# Replacements in a minibinder against Gar1

The target was the archaeal H/ACA RNA-protein complex protein Gar1.

Target sequence: MLVLGKVIRVTREGRLIVKARAVPKLGADVYDSAANLVGLVYDIIGPVSSPYVVVKVTSPRIRKPHYLLNRLLYATEVARRLRGVRR

Starting minibinder: SEEERRKRRKIAEKVKEKLEEKGKYEVTAFVKKKFLEIIVKKKGEKHPINITINGEPWFKDPEYADDLYEIIEFIVNQ

This is the structural model for those sequences.
């Protein structure tokens, strides 16, 4: 697994913003440090020199995404296609 | 498709307008083949910040469009 970085913000729509320590593949599954599924890499956004990862929370176990603030996240190295956003 | 290009331009213009609403930023948006580029200049600062949006959800997911200007504003103030 790739170390993604820490969650630095939760948006109004419940998406997580991570300051990237490494750039993942779009659509990669995202896990917390206990290997629980969080969601998927939804977008990579920001300056080229300092990218951020937008994580869409997909786990039904996560009812309050703001509890993930400051948590370290991990991404799989193999991406799946995003639902409804195909190439 | 031409419909997708029209959606891309419309969303890019909306993001620009939302960012500029508060009078803090001068914003330029460029719709590229594979990504959206948003150039944000904060008033009182001389150097703009170039933001790329690399995923397709910005034009395929209406809920993400609502987040996008919030995310950009957060990033430029880091």
């Amino acid at each position: 697994m790739l170390v993604l970085g820490k969650v630095i913000r939760v948006t109004r729509e419940g998406r997580l913003i991570v300051k990237a320590r490494a750039v993942p593949k779009l659509g990669a599954d995202v896990y917390d440090s206990a290997a629980n599924l969080v969601g998927l890499v939804y977008d990579i956004i920001g300056p080229v020199s300092s990218p951020y990862v937008v994580v869409k929370v997909t786990s039904p176990r996560i009812r309050k995404p703001h509890y993930l603030l400051n948590r370290l996240l991990y991404a799989t190295e193999v991406a799946r296609r995003l639902r409804g956003v195909r190439r | 498709s031409e419909e997708e290009r029209r959606k891309r331009r419309k969303i890019a213009e909306k993001v620009k307008e939302k960012l500029e609403e508060k009078g803090k930023y001068e914003v330029t948006a460029f719709v590229k083949k594979k990504f959206l580029e948003i150039i944000v200049k904060k008033k009182g600062e001389k150097h703009p910040i170039n933001i790329t949006i690399n995923g397709e959800p910005w034009f395929k997911d209406p809920e993400y469009a609502d987040d996008l200007y919030e995310i950009i504003e957060f990033i430029v103030n880091q």

Nothing was tested at the bench, and all structures and changes in binding are computational predictions.

## The third strand and the following loop

The binder replacement D61N was predicted to diminish binding. Asp61, in a loop, had formed a salt bridge with Gar1 Arg15 and a hydrogen bond with Gar1 Tyr42. Neutral asparagine only grazed the target, suggesting that the charge was useful beside Arg15. The starting sequence remained the working design.

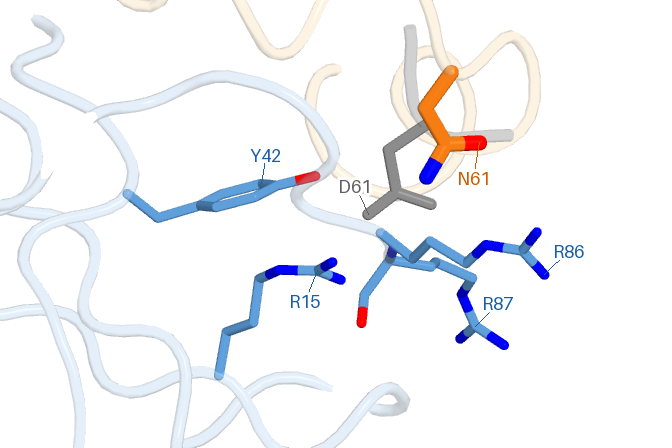
D61N near Gar1 Arg15 and Tyr42, with the old side chain in gray, the new one in orange and target residues in blue. These views use one predicted model apiece and draw its polar contacts as dashes; the discussion ignores those that don't recur across predictions.

N54M left predicted binding about the same and was not kept. Methionine gave up the loop asparagine's side-chain hydrogen bond to the backbone of Gar1 Ile44 and packed against that residue instead. The main-chain bonds to Gar1 Asp43 and Ile44 survived, which may explain the tolerance.

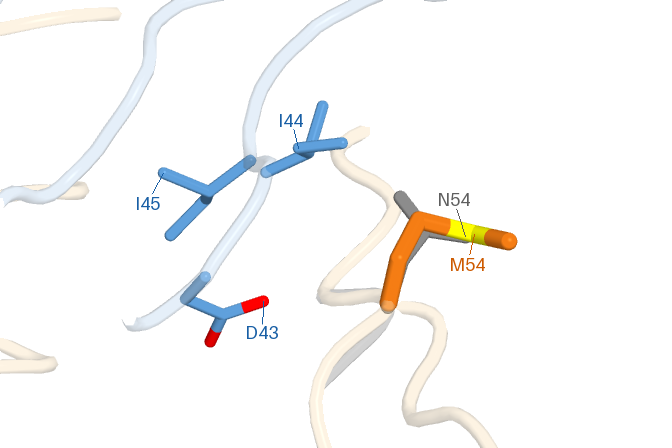
N54M beside Gar1 Asp43, Ile44 and Ile45.

Together, F30D and I53V were predicted to boost binding, and this became the working design. Position 30, in the first strand, had no lasting target contact with either side chain. In the third strand, Val53 packed against Gar1 Ile45 as isoleucine had. The contacts did not explain the gain, and neither replacement could be credited alone.

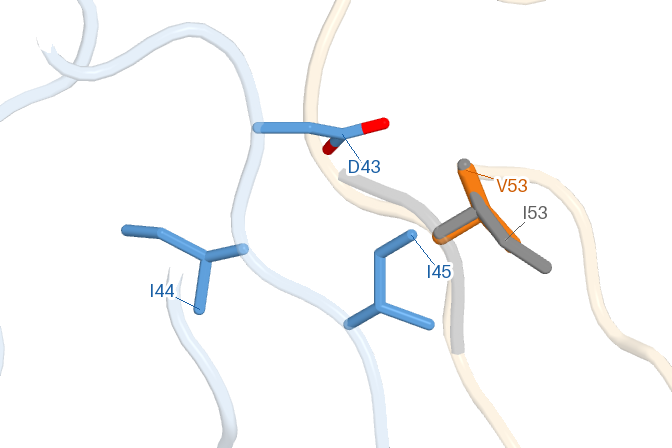
I53V beside Gar1 Asp43, Ile44 and Ile45.

T52K made little difference to predicted binding and was dropped. Lysine lost the threonine hydroxyl's hydrogen bond to Gar1 Gly46 but preserved the strand's main-chain bond to it, and added packing against Gar1 Val48.

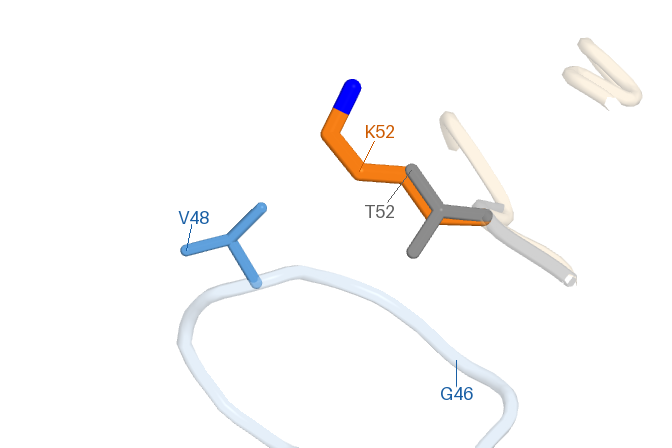
T52K near Gar1 Gly46 and Val48.

## The second helix and the adjacent strand

A design combining Y64S and E70D, both in the second helix, was predicted to diminish binding sharply. Tyr64 had packed against Gar1 Arg15, Tyr42 and Asp43 and hydrogen-bonded to Asp43, whereas serine made no sustained contact. The shorter Asp70 formed a salt bridge with Gar1 Arg12 in place of Arg9. Binder Trp58 picked up contacts with Tyr42 and Asp43, but Asn54 lost its main-chain bond to Gar1 Ile44, so the disturbance reached the loop.

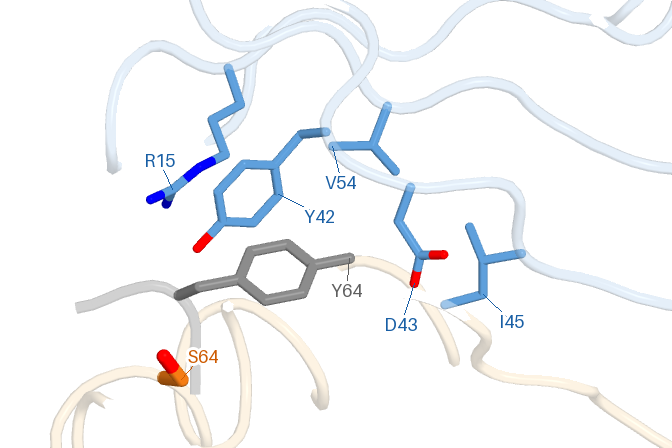
Y64S near Gar1 Arg15, Tyr42 and Asp43.

Pairing I51N with E70Q was predicted to diminish binding. In the third strand, Ile51 had covered Gar1 Ile45, Gly46 and Pro47, but polar asparagine packed only against Gly46. Uncharged Gln70 could form no salt bridge and just brushed Gar1 Arg12. Either loss could have been responsible.

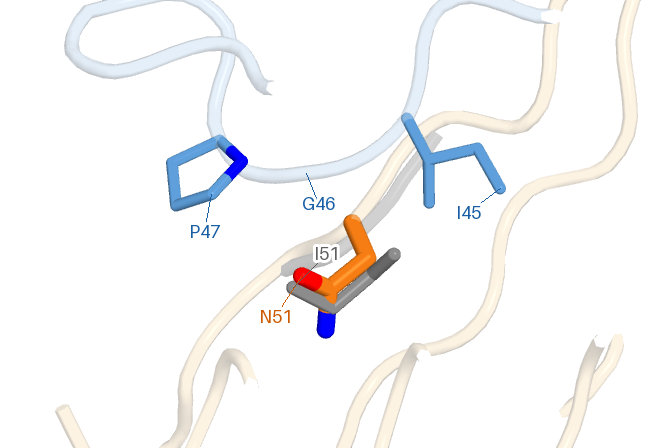
I51N beside Gar1 Ile45, Gly46 and Pro47.

N50M was predicted to diminish binding. Both side chains at this third-strand position made only glancing contact with Gar1 Gly46 and Pro47, so the contacts offered no explanation.

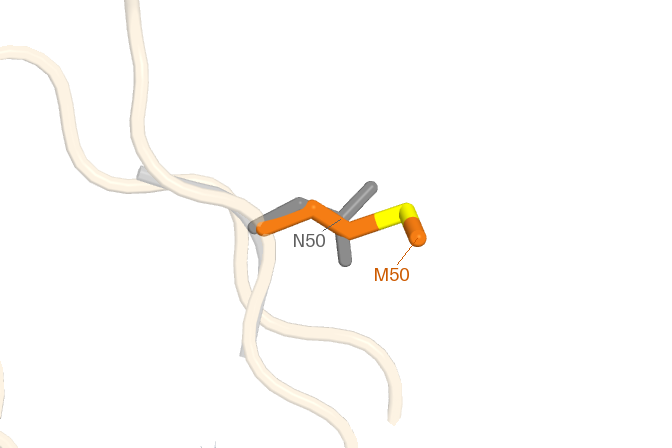
N50M, with no target residue close enough to be drawn.

With I75V, predicted binding was essentially unchanged, and isoleucine was retained. The smaller helix side chain no longer reached Gar1 Ile45 or Gly46 but still packed against Gar1 Tyr52. Binder Gln78 also came to rest against Tyr52, perhaps compensating.

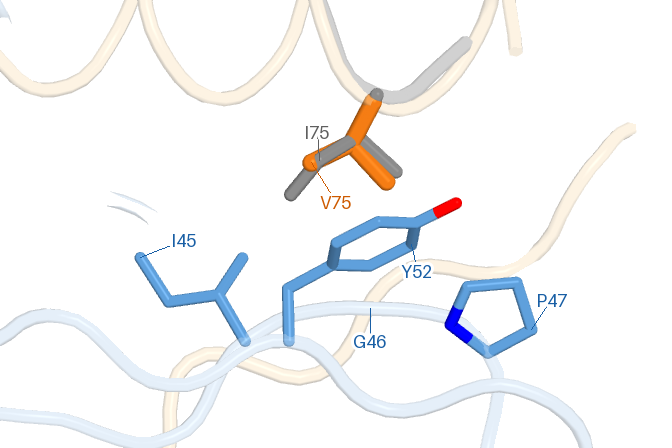
I75V near Gar1 Ile45, Gly46 and Tyr52.

T52A likewise had no appreciable predicted effect and was not adopted. Alanine, like lysine, lacked the hydroxyl but kept the main-chain bond to Gar1 Gly46, implying that this position contributed mainly through its backbone.

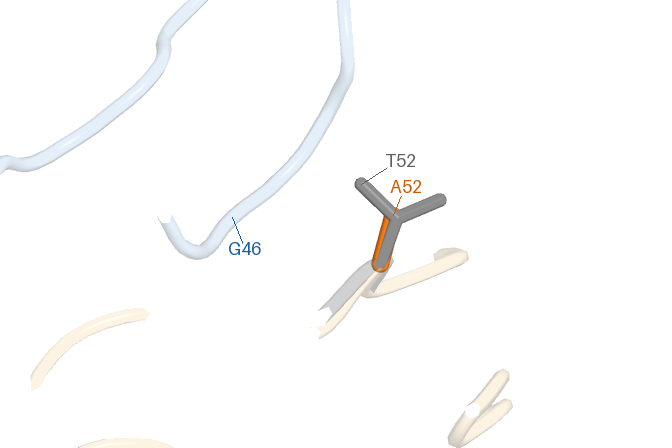
T52A beside Gar1 Gly46.

## The loop and helix facing Gar1 Tyr42 and Arg15

D61I with D67E left predicted binding level, and the working design stood. Ile61 exchanged the aspartate's salt bridge and hydrogen bond for packing against Gar1 Tyr42 and Val85. In the helix, Glu67 preserved the salt bridge to Gar1 Arg15 but lacked the hydrogen bonds that Asp67 had made to Gar1 Thr11 and the Glu13 backbone. Opposing effects could have cancelled.

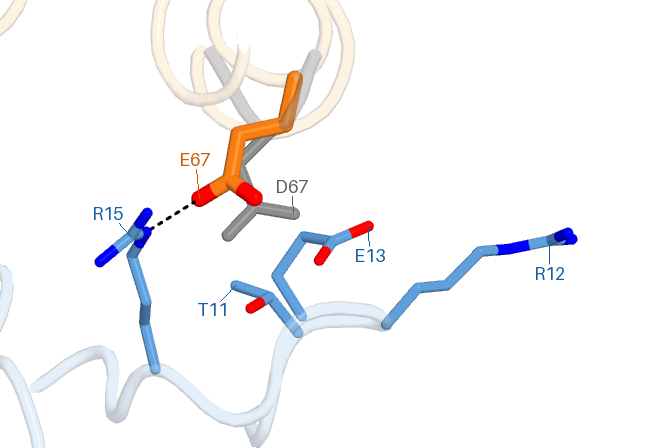
D67E near Gar1 Thr11, Glu13 and Arg15.

The combination of P57G and Y64E was about neutral for predicted binding and was not carried forward. Gly57 traded proline's packing on Gar1 Tyr42 for a backbone hydrogen bond to it. Glu64 lost the aromatic contacts but formed a salt bridge with Gar1 Arg15 as Asp61 lost its own, and binder Trp58 again engaged Gar1 Tyr42 and Asp43. These new contacts may have offset the missing ring.

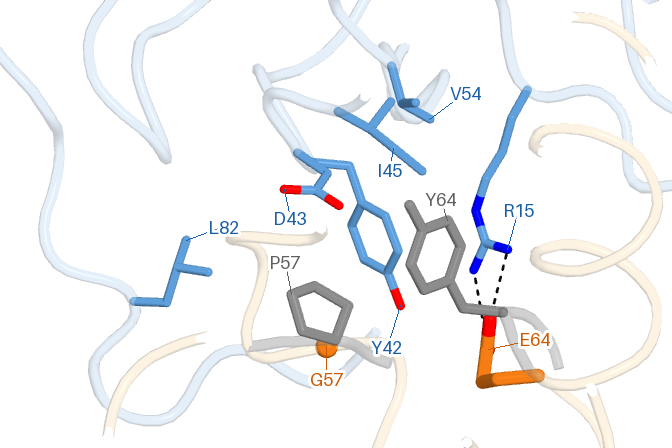
Y64E and P57G near Gar1 Arg15, Tyr42 and Asp43.

P57V was predicted to diminish binding severely. The loop proline had rested on Gar1 Tyr42, but the valine design could not be placed reliably on the target. Branched valine may have disfavored a loop shape accessible to proline and glycine.

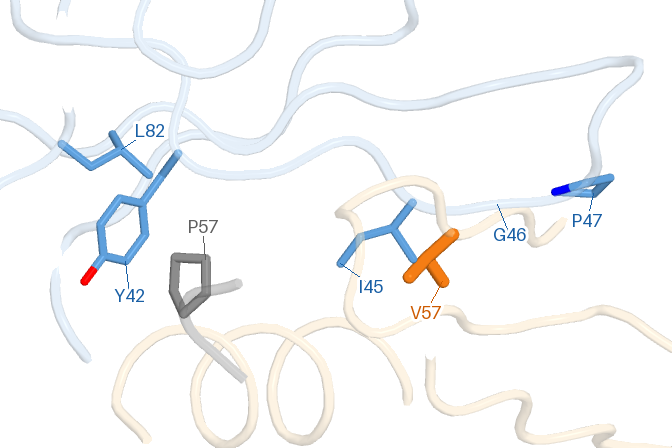
P57V, laid onto the earlier design's pose, near Gar1 Tyr42 and Ile45.

## Around Gar1 Asp43 to Ile45

V53N together with P57K was also predicted to diminish binding greatly. No trustworthy arrangement of the complex emerged. The design had put a polar group where valine met the hydrophobic Gar1 Ile45 and removed the proline from Gar1 Tyr42, and the two effects could not be separated.

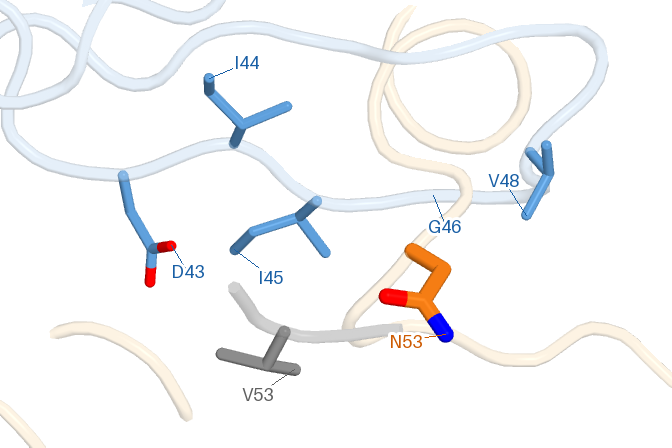
V53N, laid onto the earlier design's pose, near Gar1 Ile44, Ile45 and Gly46.

For G55V, the prediction was strongly diminished binding. The backbone of Gly55 had hydrogen-bonded to Gar1 Asp43, while valine held no stable contact. Neighboring Asn54 and Pro57 also lost their packing on the target. The loop probably depended on glycine's small size or its freedom to adopt unusual backbone angles.

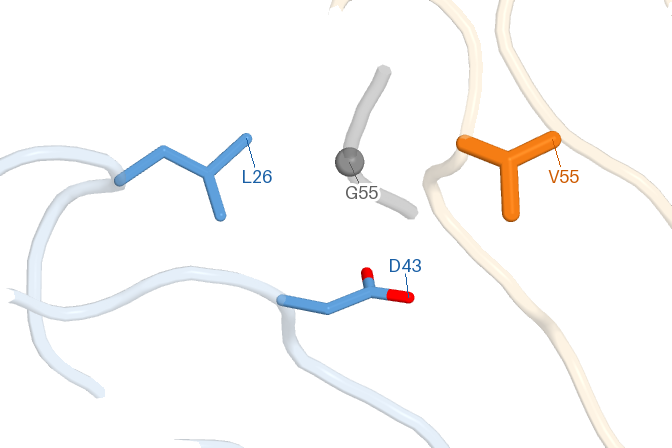
G55V near Gar1 Leu26 and Asp43.

T52S with Y64Q was predicted to diminish binding. Ser52 kept only the main-chain bond to Gar1 Gly46. Gln64 hydrogen-bonded to Gar1 Arg15 but lost the ring's packing, and Asp61 no longer formed its salt bridge there. Since position 52 had tolerated lysine and alanine, Y64Q was the likelier cause.

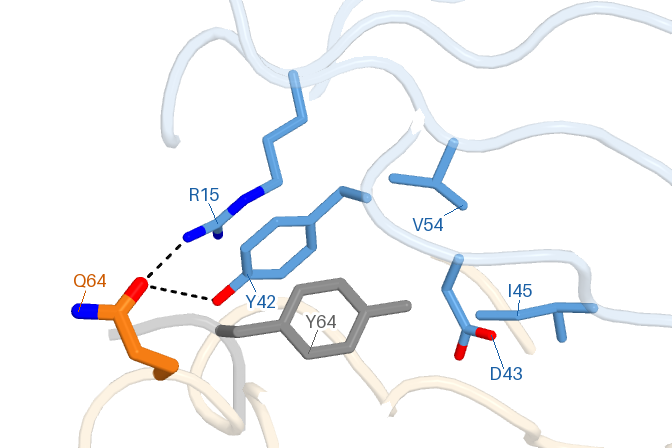
Y64Q near Gar1 Arg15, Tyr42 and Asp43.

Combining V53I with Y64A was predicted to diminish binding substantially. The restored Ile53 still packed on Gar1 Ile45, but Ala64 made no persistent target contact. As in every design lacking Tyr64, Trp58 engaged Gar1 Asp43 and Asn54 lost its main-chain bond to Gar1 Ile44. The tyrosine therefore seemed to help position the loop, although reverting residue 53 may also have contributed to the decline.

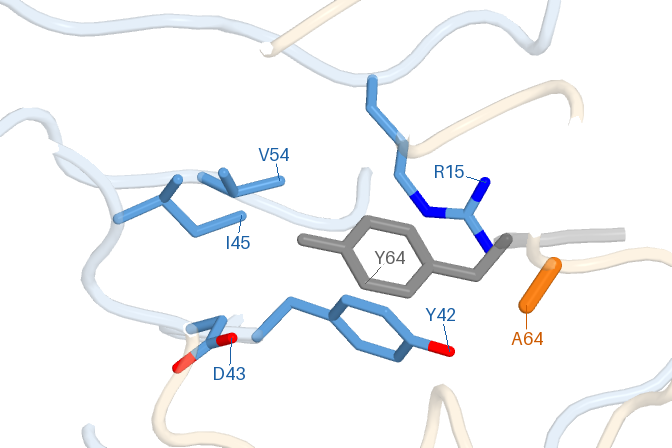
Y64A near Gar1 Arg15, Tyr42 and Asp43.

On its own, V53R was predicted to diminish binding drastically. Valine had packed against Gar1 Ile45, whereas the arginine design had no dependable modelled position on the target. A long, charged side chain was probably a poor match for this nonpolar contact.

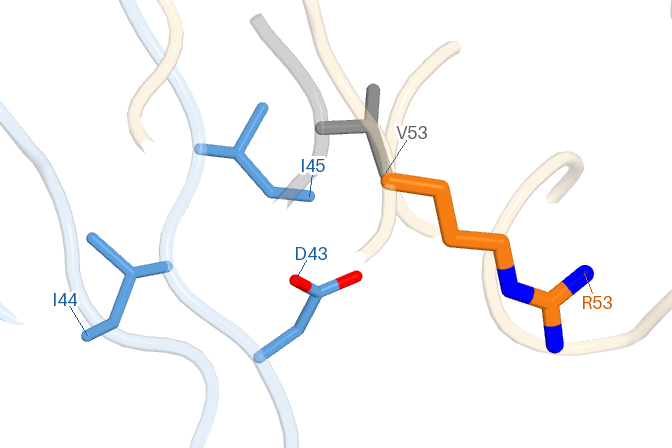
V53R, laid onto the earlier design's pose, beside Gar1 Asp43, Ile44 and Ile45.

A design carrying N54P and D61L was predicted to diminish binding heavily. Pro54 still packed on Gar1 Ile44 but lost the hydrogen bonds to it and to Asp43, and Gly55 lost its bond to Asp43. Leu61 gave up the aspartate's contacts and gained none. Proline has no backbone NH and restricts the chain, which could explain the contrast with methionine, though its effect was not isolated.

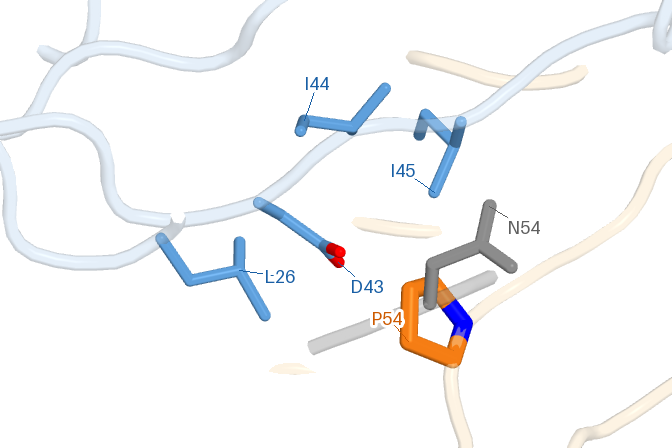
N54P near Gar1 Asp43, Ile44 and Ile45.

## The helix beside Gar1 Thr11 to Arg15

D67E alone was predicted to boost binding and was kept. Glutamate retained the hydrogen bonds to Gar1 Thr11 and the Glu13 backbone, along with the Arg15 salt bridge, and its charge no longer sat close to that of Glu13. Binder Glu63 gained a salt bridge with Arg15, while Glu70 lost one with Gar1 Arg9. The longer side chain may have eased repulsion, a benefit that D61I had apparently masked earlier.

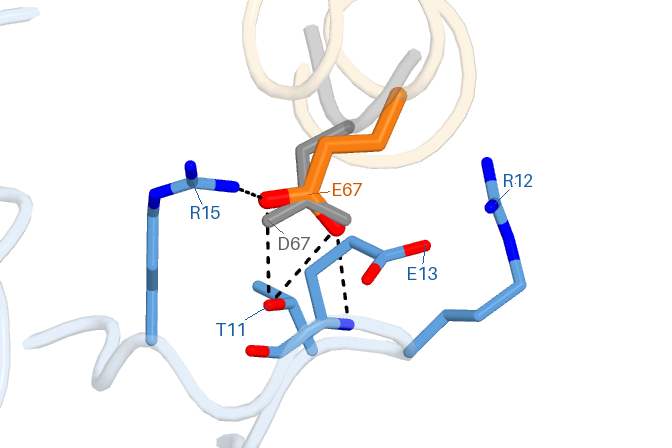
D67E near Gar1 Thr11, Glu13 and Arg15.

## The resulting interface

The best design carried F30D, I53V and D67E. It was predicted to bind far better than the starting minibinder, with a confidently modelled interface.

Final sequence: SEEERRKRRKIAEKVKEKLEEKGKYEVTADVKKKFLEIIVKKKGEKHPINITVNGEPWFKDPEYADELYEIIEFIVNQ

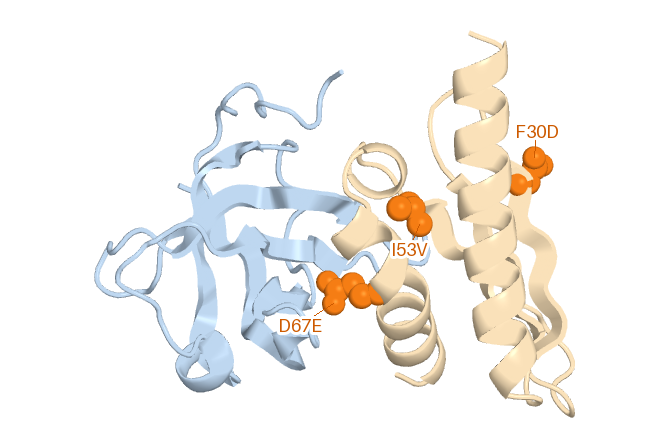
The final complex, with Gar1 in pale blue, the binder in pale orange and side chains that differ from the start as orange spheres.

The predictions favored a binder whose residues 52, 54 and 55 made main-chain hydrogen bonds along Gar1 Asp43 to Gly46. The side chains at 52 and 54 had some latitude, but Gly55 and Pro57 were best retained. Compact hydrophobic residues, Ile51 and Val53, suited Gar1 Ile45. Binder Ile71, Phe74 and Ile75 extended the nonpolar contact to Gar1 Ile8, Ile17 and Tyr52, although 71 and 74 were never varied.

Around Gar1 Arg15, the predictions favored Tyr64 and a set of acidic side chains: Asp61, Glu63 and Glu67, with glutamate preferred to aspartate at 67. Glu70 paired with Gar1 Arg12. They argued against arginine at 53, valine at 55 or 57, asparagine at 61 and methionine at 50. On evidence from paired replacements only, they also disfavored asparagine at 51 or 53, proline at 54, small or neutral polar residues at 64, and shortening or neutralizing Glu70.